The target is the bacterial chemotaxis protein CheW.

Target sequence: MKTLADALKEFEVLSFEIDEQALAFDVDNIEMVIEKSDITPVPKSRHFVEGVINLRGRIIPVVNLAKILGISFDEQKMKSIIVARTKDVEVGFLVDRVLGVLRITENQLDLTNVSDKFGKKSKGLVKTDGRLIIYLDIDKIIEEITVKEGV

Starting minibinder sequence: MSVAEEIIEAVRKFLEKHFDSKILVELLVGYAKFIVKNSKHVSKDILRYVDFLEALGEIFNINIDEKDLEKLRKLVEEKRGELDEEAKN

Co-folded model of the target and the binder:
């Protein structure tokens, strides 16, 4: 399946920002992007949990992606929620803002691990127009926050 | 009581046992009611909602009793024919 011709195929990522750091998710997992709304806190939850929102009748947990990644953030700048889904789990990721959808070819990817800090949460980097974007593994991130440790 | 009301009451009892926040319980009961009222495939979507409650337990650091979750899942499966028929009205 992976051939030289496959290396020329385009795919799409959603590019977004936390404290001037450019990041990206695969578009395939994205349900929608919304402006931050009033978040209902959940007591005694894990440190990255902001709470829940009511999205037109659906209750969506909202998590702070910066806290999950261990990167710097400014709470006052976090104005967007990226609603993502894998299997039957919907999660809202609180971020600063969405930059847009980028069409990427495989030759723009550096699939080496970005750093030990991100571990398996990162797939690598996207290189485009003099910018480096941290390419995240959204499926792995959702798995890590929704599955009991030790499995 | 209707089949949908029976399912919602079972969901409420499950949520009240495991979730500390009364506000969160009411929001999640409301979500279950929203599914009953608006879903094209009520039994399927309620089963997805039950699976979602397990994931929420992990996110919110709640120790959910798997036997209780399975009982809720089985109740929905047992009642799915009636539930889907009731939803057509």
């Amino acid at each position: 399946m992976k051939t030289l011709a496959d290396a020329l195929k385009e795919f799409e990522v959603l590019s977004f920002e936390i404290d001037e750091q450019a990041l990206a998710f695969d578009v395939d997992n994205i349900e929608m992007v919304i402006e931050k709304s009033d978040i209902t806190p959940v007591p005694k939850s894990r440190h990255f949990v902001e709470g829940v929102i009511n999205l037109r009748g659906r209750i969506i947990p909202v998590v702070n992606l910066a806290k999950i990644l261990g990167i710097s953030f400014d709470e006052q700048k976090m104005k967007s929620i990226i609603v993502a889904r894998t299997k039957d789990v919907e999660v809202g990721f609180l971020v600063d803002r969405v930059l847009g959808v980028l069409r990427i070819t495989e030759n723009q990817l550096d699939l080496t691990n970005v750093s030990d800090k991100f571990g398996k949460k990162s797939k690598g980097l996207v290189k485009t127009d003099g910018r480096l974007i941290i390419y995240l593994d959204i499926d792995k991130i959702i798995e890590e926050i929704t599955v009991k440790e030790g499995v | 009581m209707s089949v949908a009301e029976e399912i919602i009451e079972a969901v409420r009892k499950f949520l009240e046992k495991h979730f500390d926040s009364k506000i969160l319980v009411e929001l999640l009961v409301g979500y279950a009611k929203f599914i009953v009222k608006n879903s094209k495939h009520v039994s399927k979507d309620i089963l997805r909602y039950v699976d979602f409650l397990e994931a929420l337990g992990e996110i919110f650091n709640i120790n959910i009793d798997e036997k209780d979750l399975e009982k809720l899942r089985k109740l929905v499966e047992e009642k799915r024919g009636e539930l889907d028929e009731e939803a057509k009205n």

Nothing here is measured experimentally; all structures and binding effects are computational predictions.

## Design 1

F60->I changes a binder helix 3 residue that lies against target V42, S45, V49, V52 and P61. Predicted affinity decreases sharply from the starting sequence, which remains the template, the best design so far. No reliable binding pose emerges, probably because isoleucine cannot fill this largely nonpolar patch as the ring does.

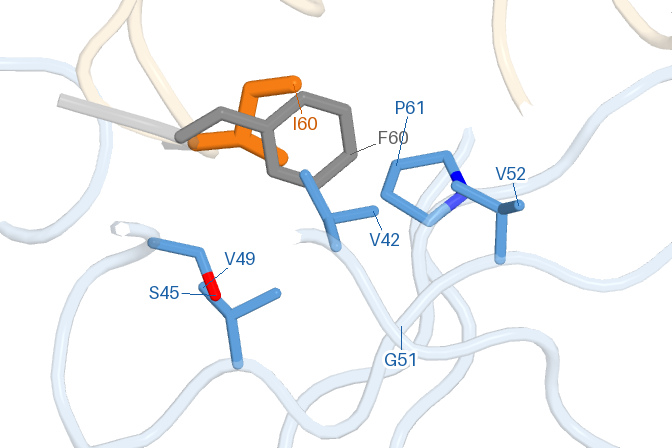
F60->I, with the old side chain gray, the new one orange, and target V42, S45, V49, V52 and P61 blue. Dashes in these pictures mark polar contacts in a single prediction; the discussion ignores those that don't recur across predictions.

## Design 2

In R48->K + E58->D, the original arginine pairs with target D88 near the like-charged R85. The glutamate touches target T146, V147 and K148, and its backbone hydrogen-bonds to R46. The design is inferior by the score and cannot be placed with confidence. Both charges are preserved, so reach or geometry may matter.

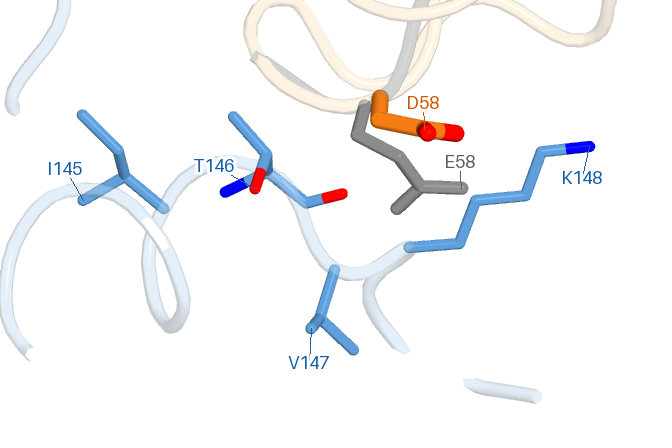
E58->D beside target I145, T146, V147 and K148.

## Design 3

I23->V + L27->E alters binder helix 2, where I23 grazes target T40 and L27 rests on target T40 and I59. The pair is computed to be strongly unfavorable, with no dependable pose. A charge against the target's isoleucine is a plausible cause, though neither change is tested alone.

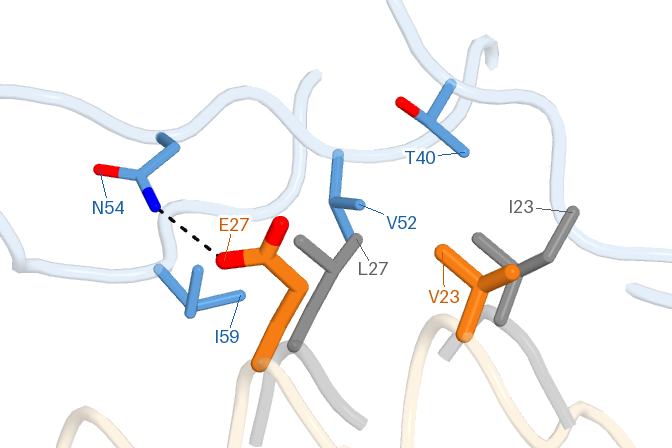
I23->V + L27->E near target T40, V52, N54 and I59.

## Design 4

I23->K + E58->N replaces the isoleucine skimming target T40 and the glutamate lying along target T146 to K148. Predicted affinity increases, and this becomes the template. Binder K23 now sits against T40, while N58 keeps the glutamate's contacts and adds a hydrogen bond to the T146 backbone. An amide can donate such a bond, unlike a carboxylate. Together these gains seem to outweigh the lost salt bridge between binder R48 and target D88.

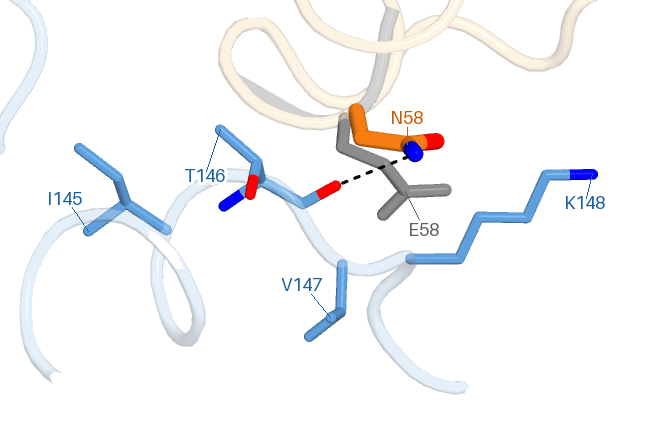
E58->N alongside target I145 through K148.

## Design 5

A55->T + N58->W changes two binder residues touching target T146, including the one bonded to its backbone. The design is predicted to bind more weakly. The pose shifts: W58 reaches target F48, P61, V63, V91 and I145 but gives up that bond, and T55 has no steady partner. Binder Y31 and R48 gain contacts while K23, L24 and L27 lose some, suggesting that added bulk disturbs the seating of helix 2.

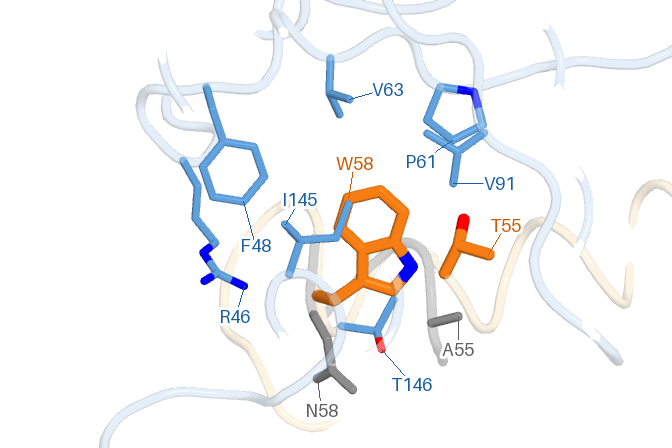
A55->T + N58->W among target F48, P61, V63, V91, I145 and T146.

## Design 6

Y31->M + L56->Y replaces a tyrosine covering target R58 and I59 and a leucine against target P61. Predicted affinity decreases steeply, and the binding pose is uncertain. Losing the flat ring, crowding the proline, or both could be responsible.

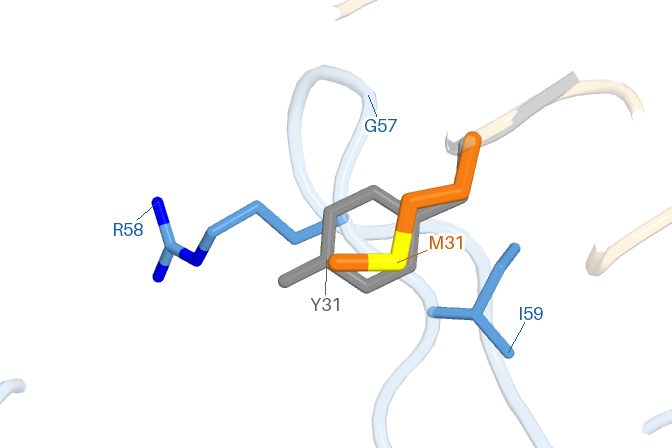
Y31->M next to target G57, R58 and I59.

## Design 7

Before L24->T + N58->D, the leucine meets target V42 and V52, and the asparagine bonds to the target T146 backbone. By the score, the result is far inferior. No convincing complex forms in the model. Threonine offers the valines less nonpolar surface and aspartate lacks the amide donor, so either may contribute.

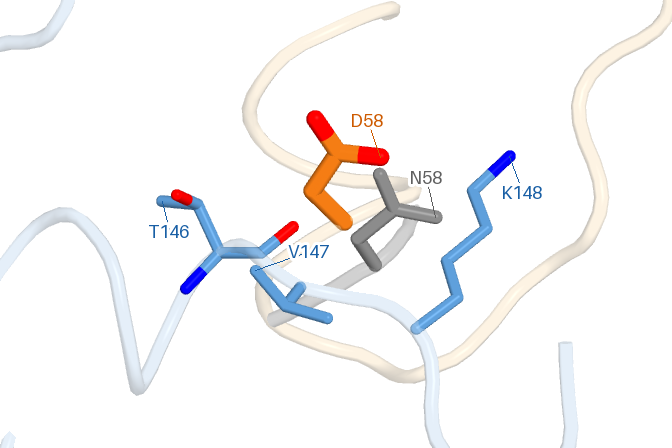
N58->D with target T146, V147 and K148.

## Design 8

S21->W + F34->Q changes a loop serine against target P43 and a helix 2 ring over target R56 and G57. Much weaker binding is predicted, without a trustworthy pose. Tryptophan may be too large beside the proline, and glutamine may cover the target loop poorly.

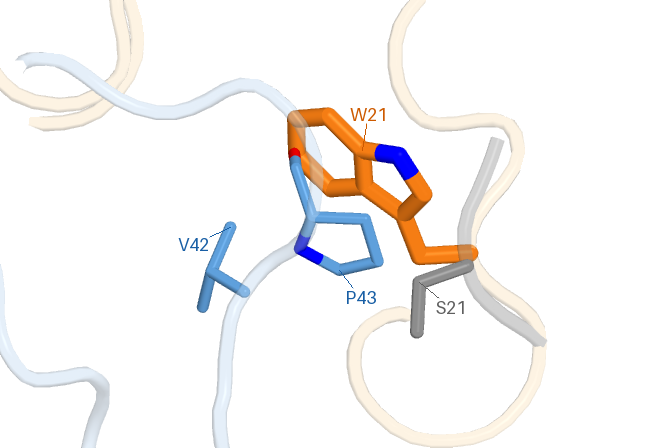
S21->W near target V42 and P43.

## Design 9

In N61->E + E66->D, the original asparagine leans on target R46 and the glutamate just brushes target K148. The combination is computed to be highly unfavorable. Yet E61 still touches R46, and D66 gains a salt bridge with K148. The contacts do not explain this result.

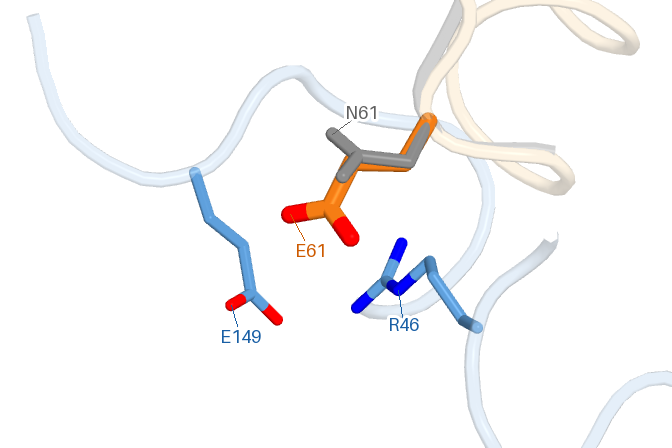
N61->E with target R46 and E149.

## Design 10

S21->L + I59->D replaces the serine at target P43 and binder I59, which rests against target I145 and T146. Predicted affinity decreases greatly, and the design has no reliable placement. The cost of burying aspartate against a largely nonpolar surface is a likely reason, although extra bulk at position 21 may contribute.

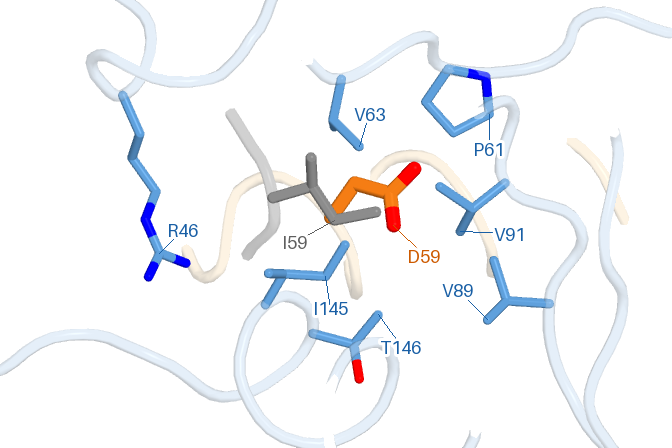
Binder I59->D, laid onto the template's pose, amid target P61, V63, V89, V91, I145 and T146.

## Design 11

K23->E + L24->I reverses the charge beside target T40 and reshapes the side chain touching target V42 and V52. This design is predicted to bind more tightly and becomes the template. E23 keeps the T40 contact, I24 retains only V42, and binder F60 loses target S45. These contacts offer no clear reason for the gain.

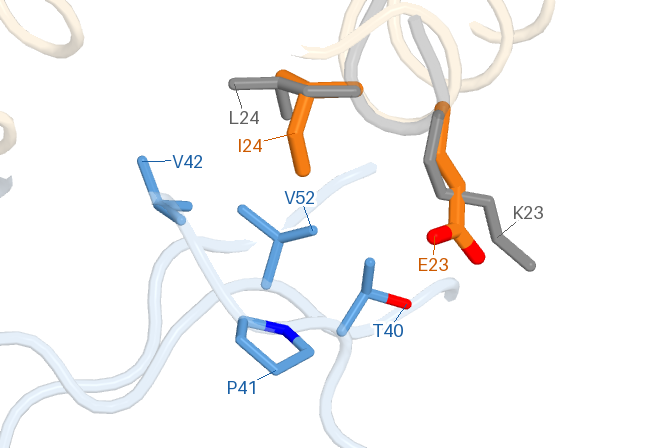
K23->E + L24->I facing target T40, P41, V42 and V52.

## Design 12

D51->N changes a helix 3 aspartate close to the likewise negative target D88. The change is computed to be favorable and is carried into the template. N51 touches and hydrogen-bonds to D88, probably replacing repulsion with attraction at almost the same size. Binder R48 also gains a hydrogen bond to the target K87 backbone, although it approaches the positive target R85.

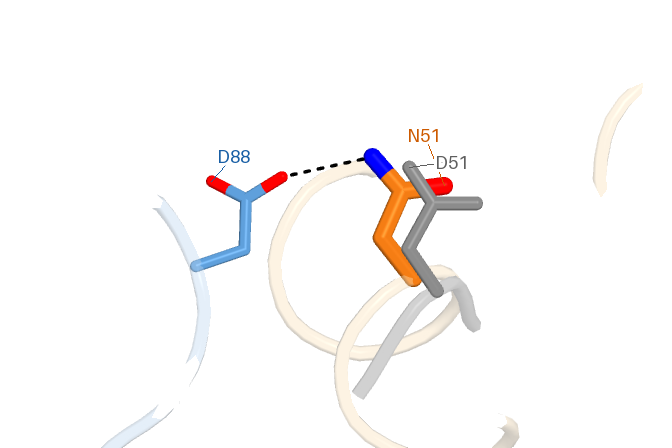
D51->N opposite target D88.

## Design 13

E23->T + F52->Y replaces the glutamate on target T40 and the phenylalanine on target P61. Predicted affinity is essentially unchanged, so the template stays. Y52 hydrogen-bonds to the target I59 backbone and meets V89 and E90 instead of P61, while T23 hardly reaches T40. Gains and losses may cancel.

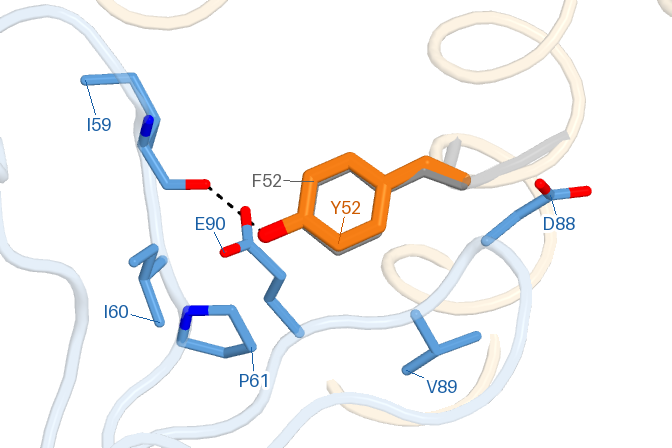
F52->Y among target I59, P61, V89 and E90.

## Design 14

N61->D + N63->F alters two binder loop residues, the first touching target R46 and the second hydrogen-bonded to target K148. The design is about level by the score and is not kept. D61 stays on R46, F63 only skims K148, and binder R48 loses its bond to target K87. The lost bonds may be worth little, or aspartate near R46 may compensate.

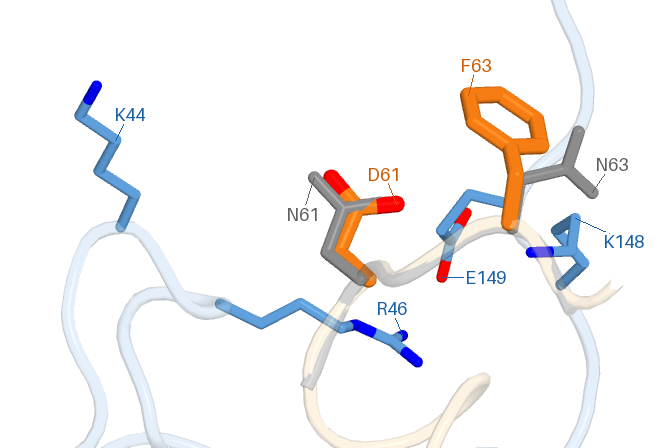
N61->D + N63->F near target K44, R46, K148 and E149.

## Design 15

L27->Y puts an aromatic ring where leucine meets target T40 and I59. Predicted affinity decreases. Y27 keeps both partners, hydrogen-bonds to T40 and also reaches target V52, so the contacts alone do not account for the decline. The smaller, wholly nonpolar leucine may simply fit better.

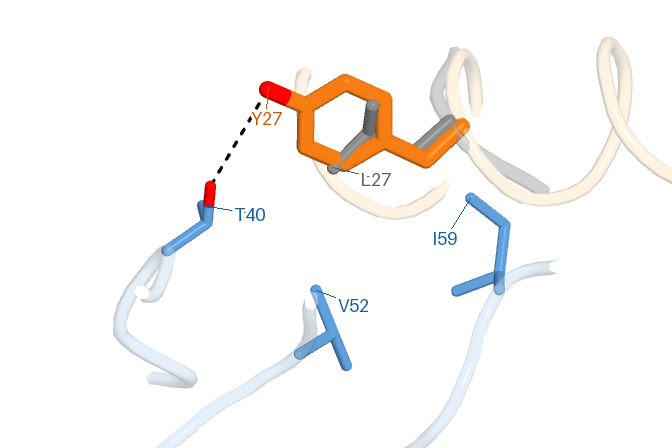
L27->Y against target T40, V52 and I59.

## Design 16

L28->D + F52->Y replaces the leucine on target I59 and the phenylalanine on target P61. The design is predicted to bind far more weakly. D28 still touches I59, and Y52 bonds to the target I59 and E90 backbones, but binder S21, L27 and Y31 lose contacts. Since F52->Y is tolerated in design 13, a charge against the target's isoleucine is the likelier cause.

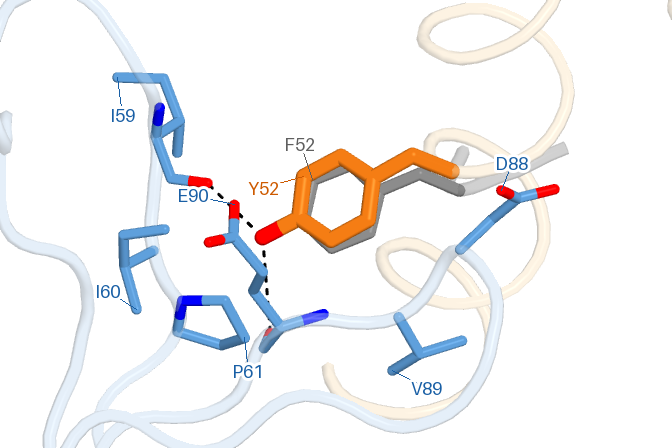
F52->Y beside target I59, P61, D88, V89 and E90.

## Best design and target preferences

Design 12 ranks highest, carrying I23->E + L24->I + D51->N + E58->N relative to the start. It is far superior to the start by the score, and its interface is modelled with confidence.

Final sequence: MSVAEEIIEAVRKFLEKHFDSKEIVELLVGYAKFIVKNSKHVSKDILRYVNFLEALGNIFNINIDEKDLEKLRKLVEEKRGELDEEAKN

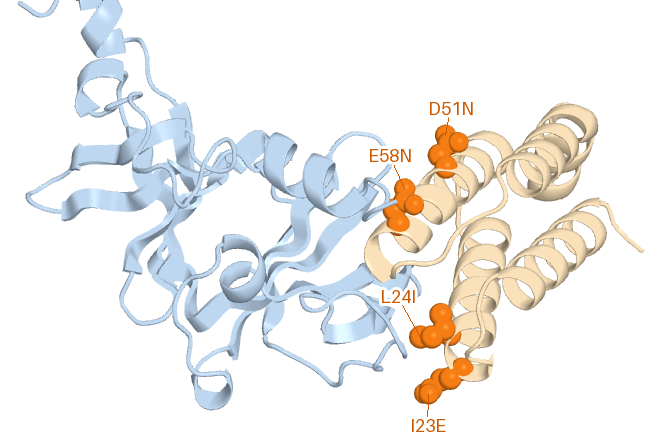
The final complex, with the target pale blue, the binder pale orange, and side chains that differ from the start as orange spheres.

The predictions favor a nonpolar face built from binder helices 2 and 3. On helix 2, I24 meets target V42, L27 and L28 cover target I59, and the rings of Y31 and F34 lie along target R56 to I59. On helix 3, binder F52, L56, I59 and F60 surround target P61, with the small A55 against target V89 and T146. Single changes support phenylalanine at 60 and leucine at 27; evidence for the others comes from paired changes.

At the rim, the predictions favor neutral amides: binder N51 facing target D88 and, less directly supported, N58 at the target T146 backbone. Binder position 23 accepts either charge. They argue against acids at binder positions 27, 28 and 59, aspartate at 58, and added bulk at 21, 55, 56 or 58, though each is tested only alongside another change. An extra hydrogen bond or salt bridge is no guarantee of tighter predicted binding, especially where the nonpolar fit is disturbed.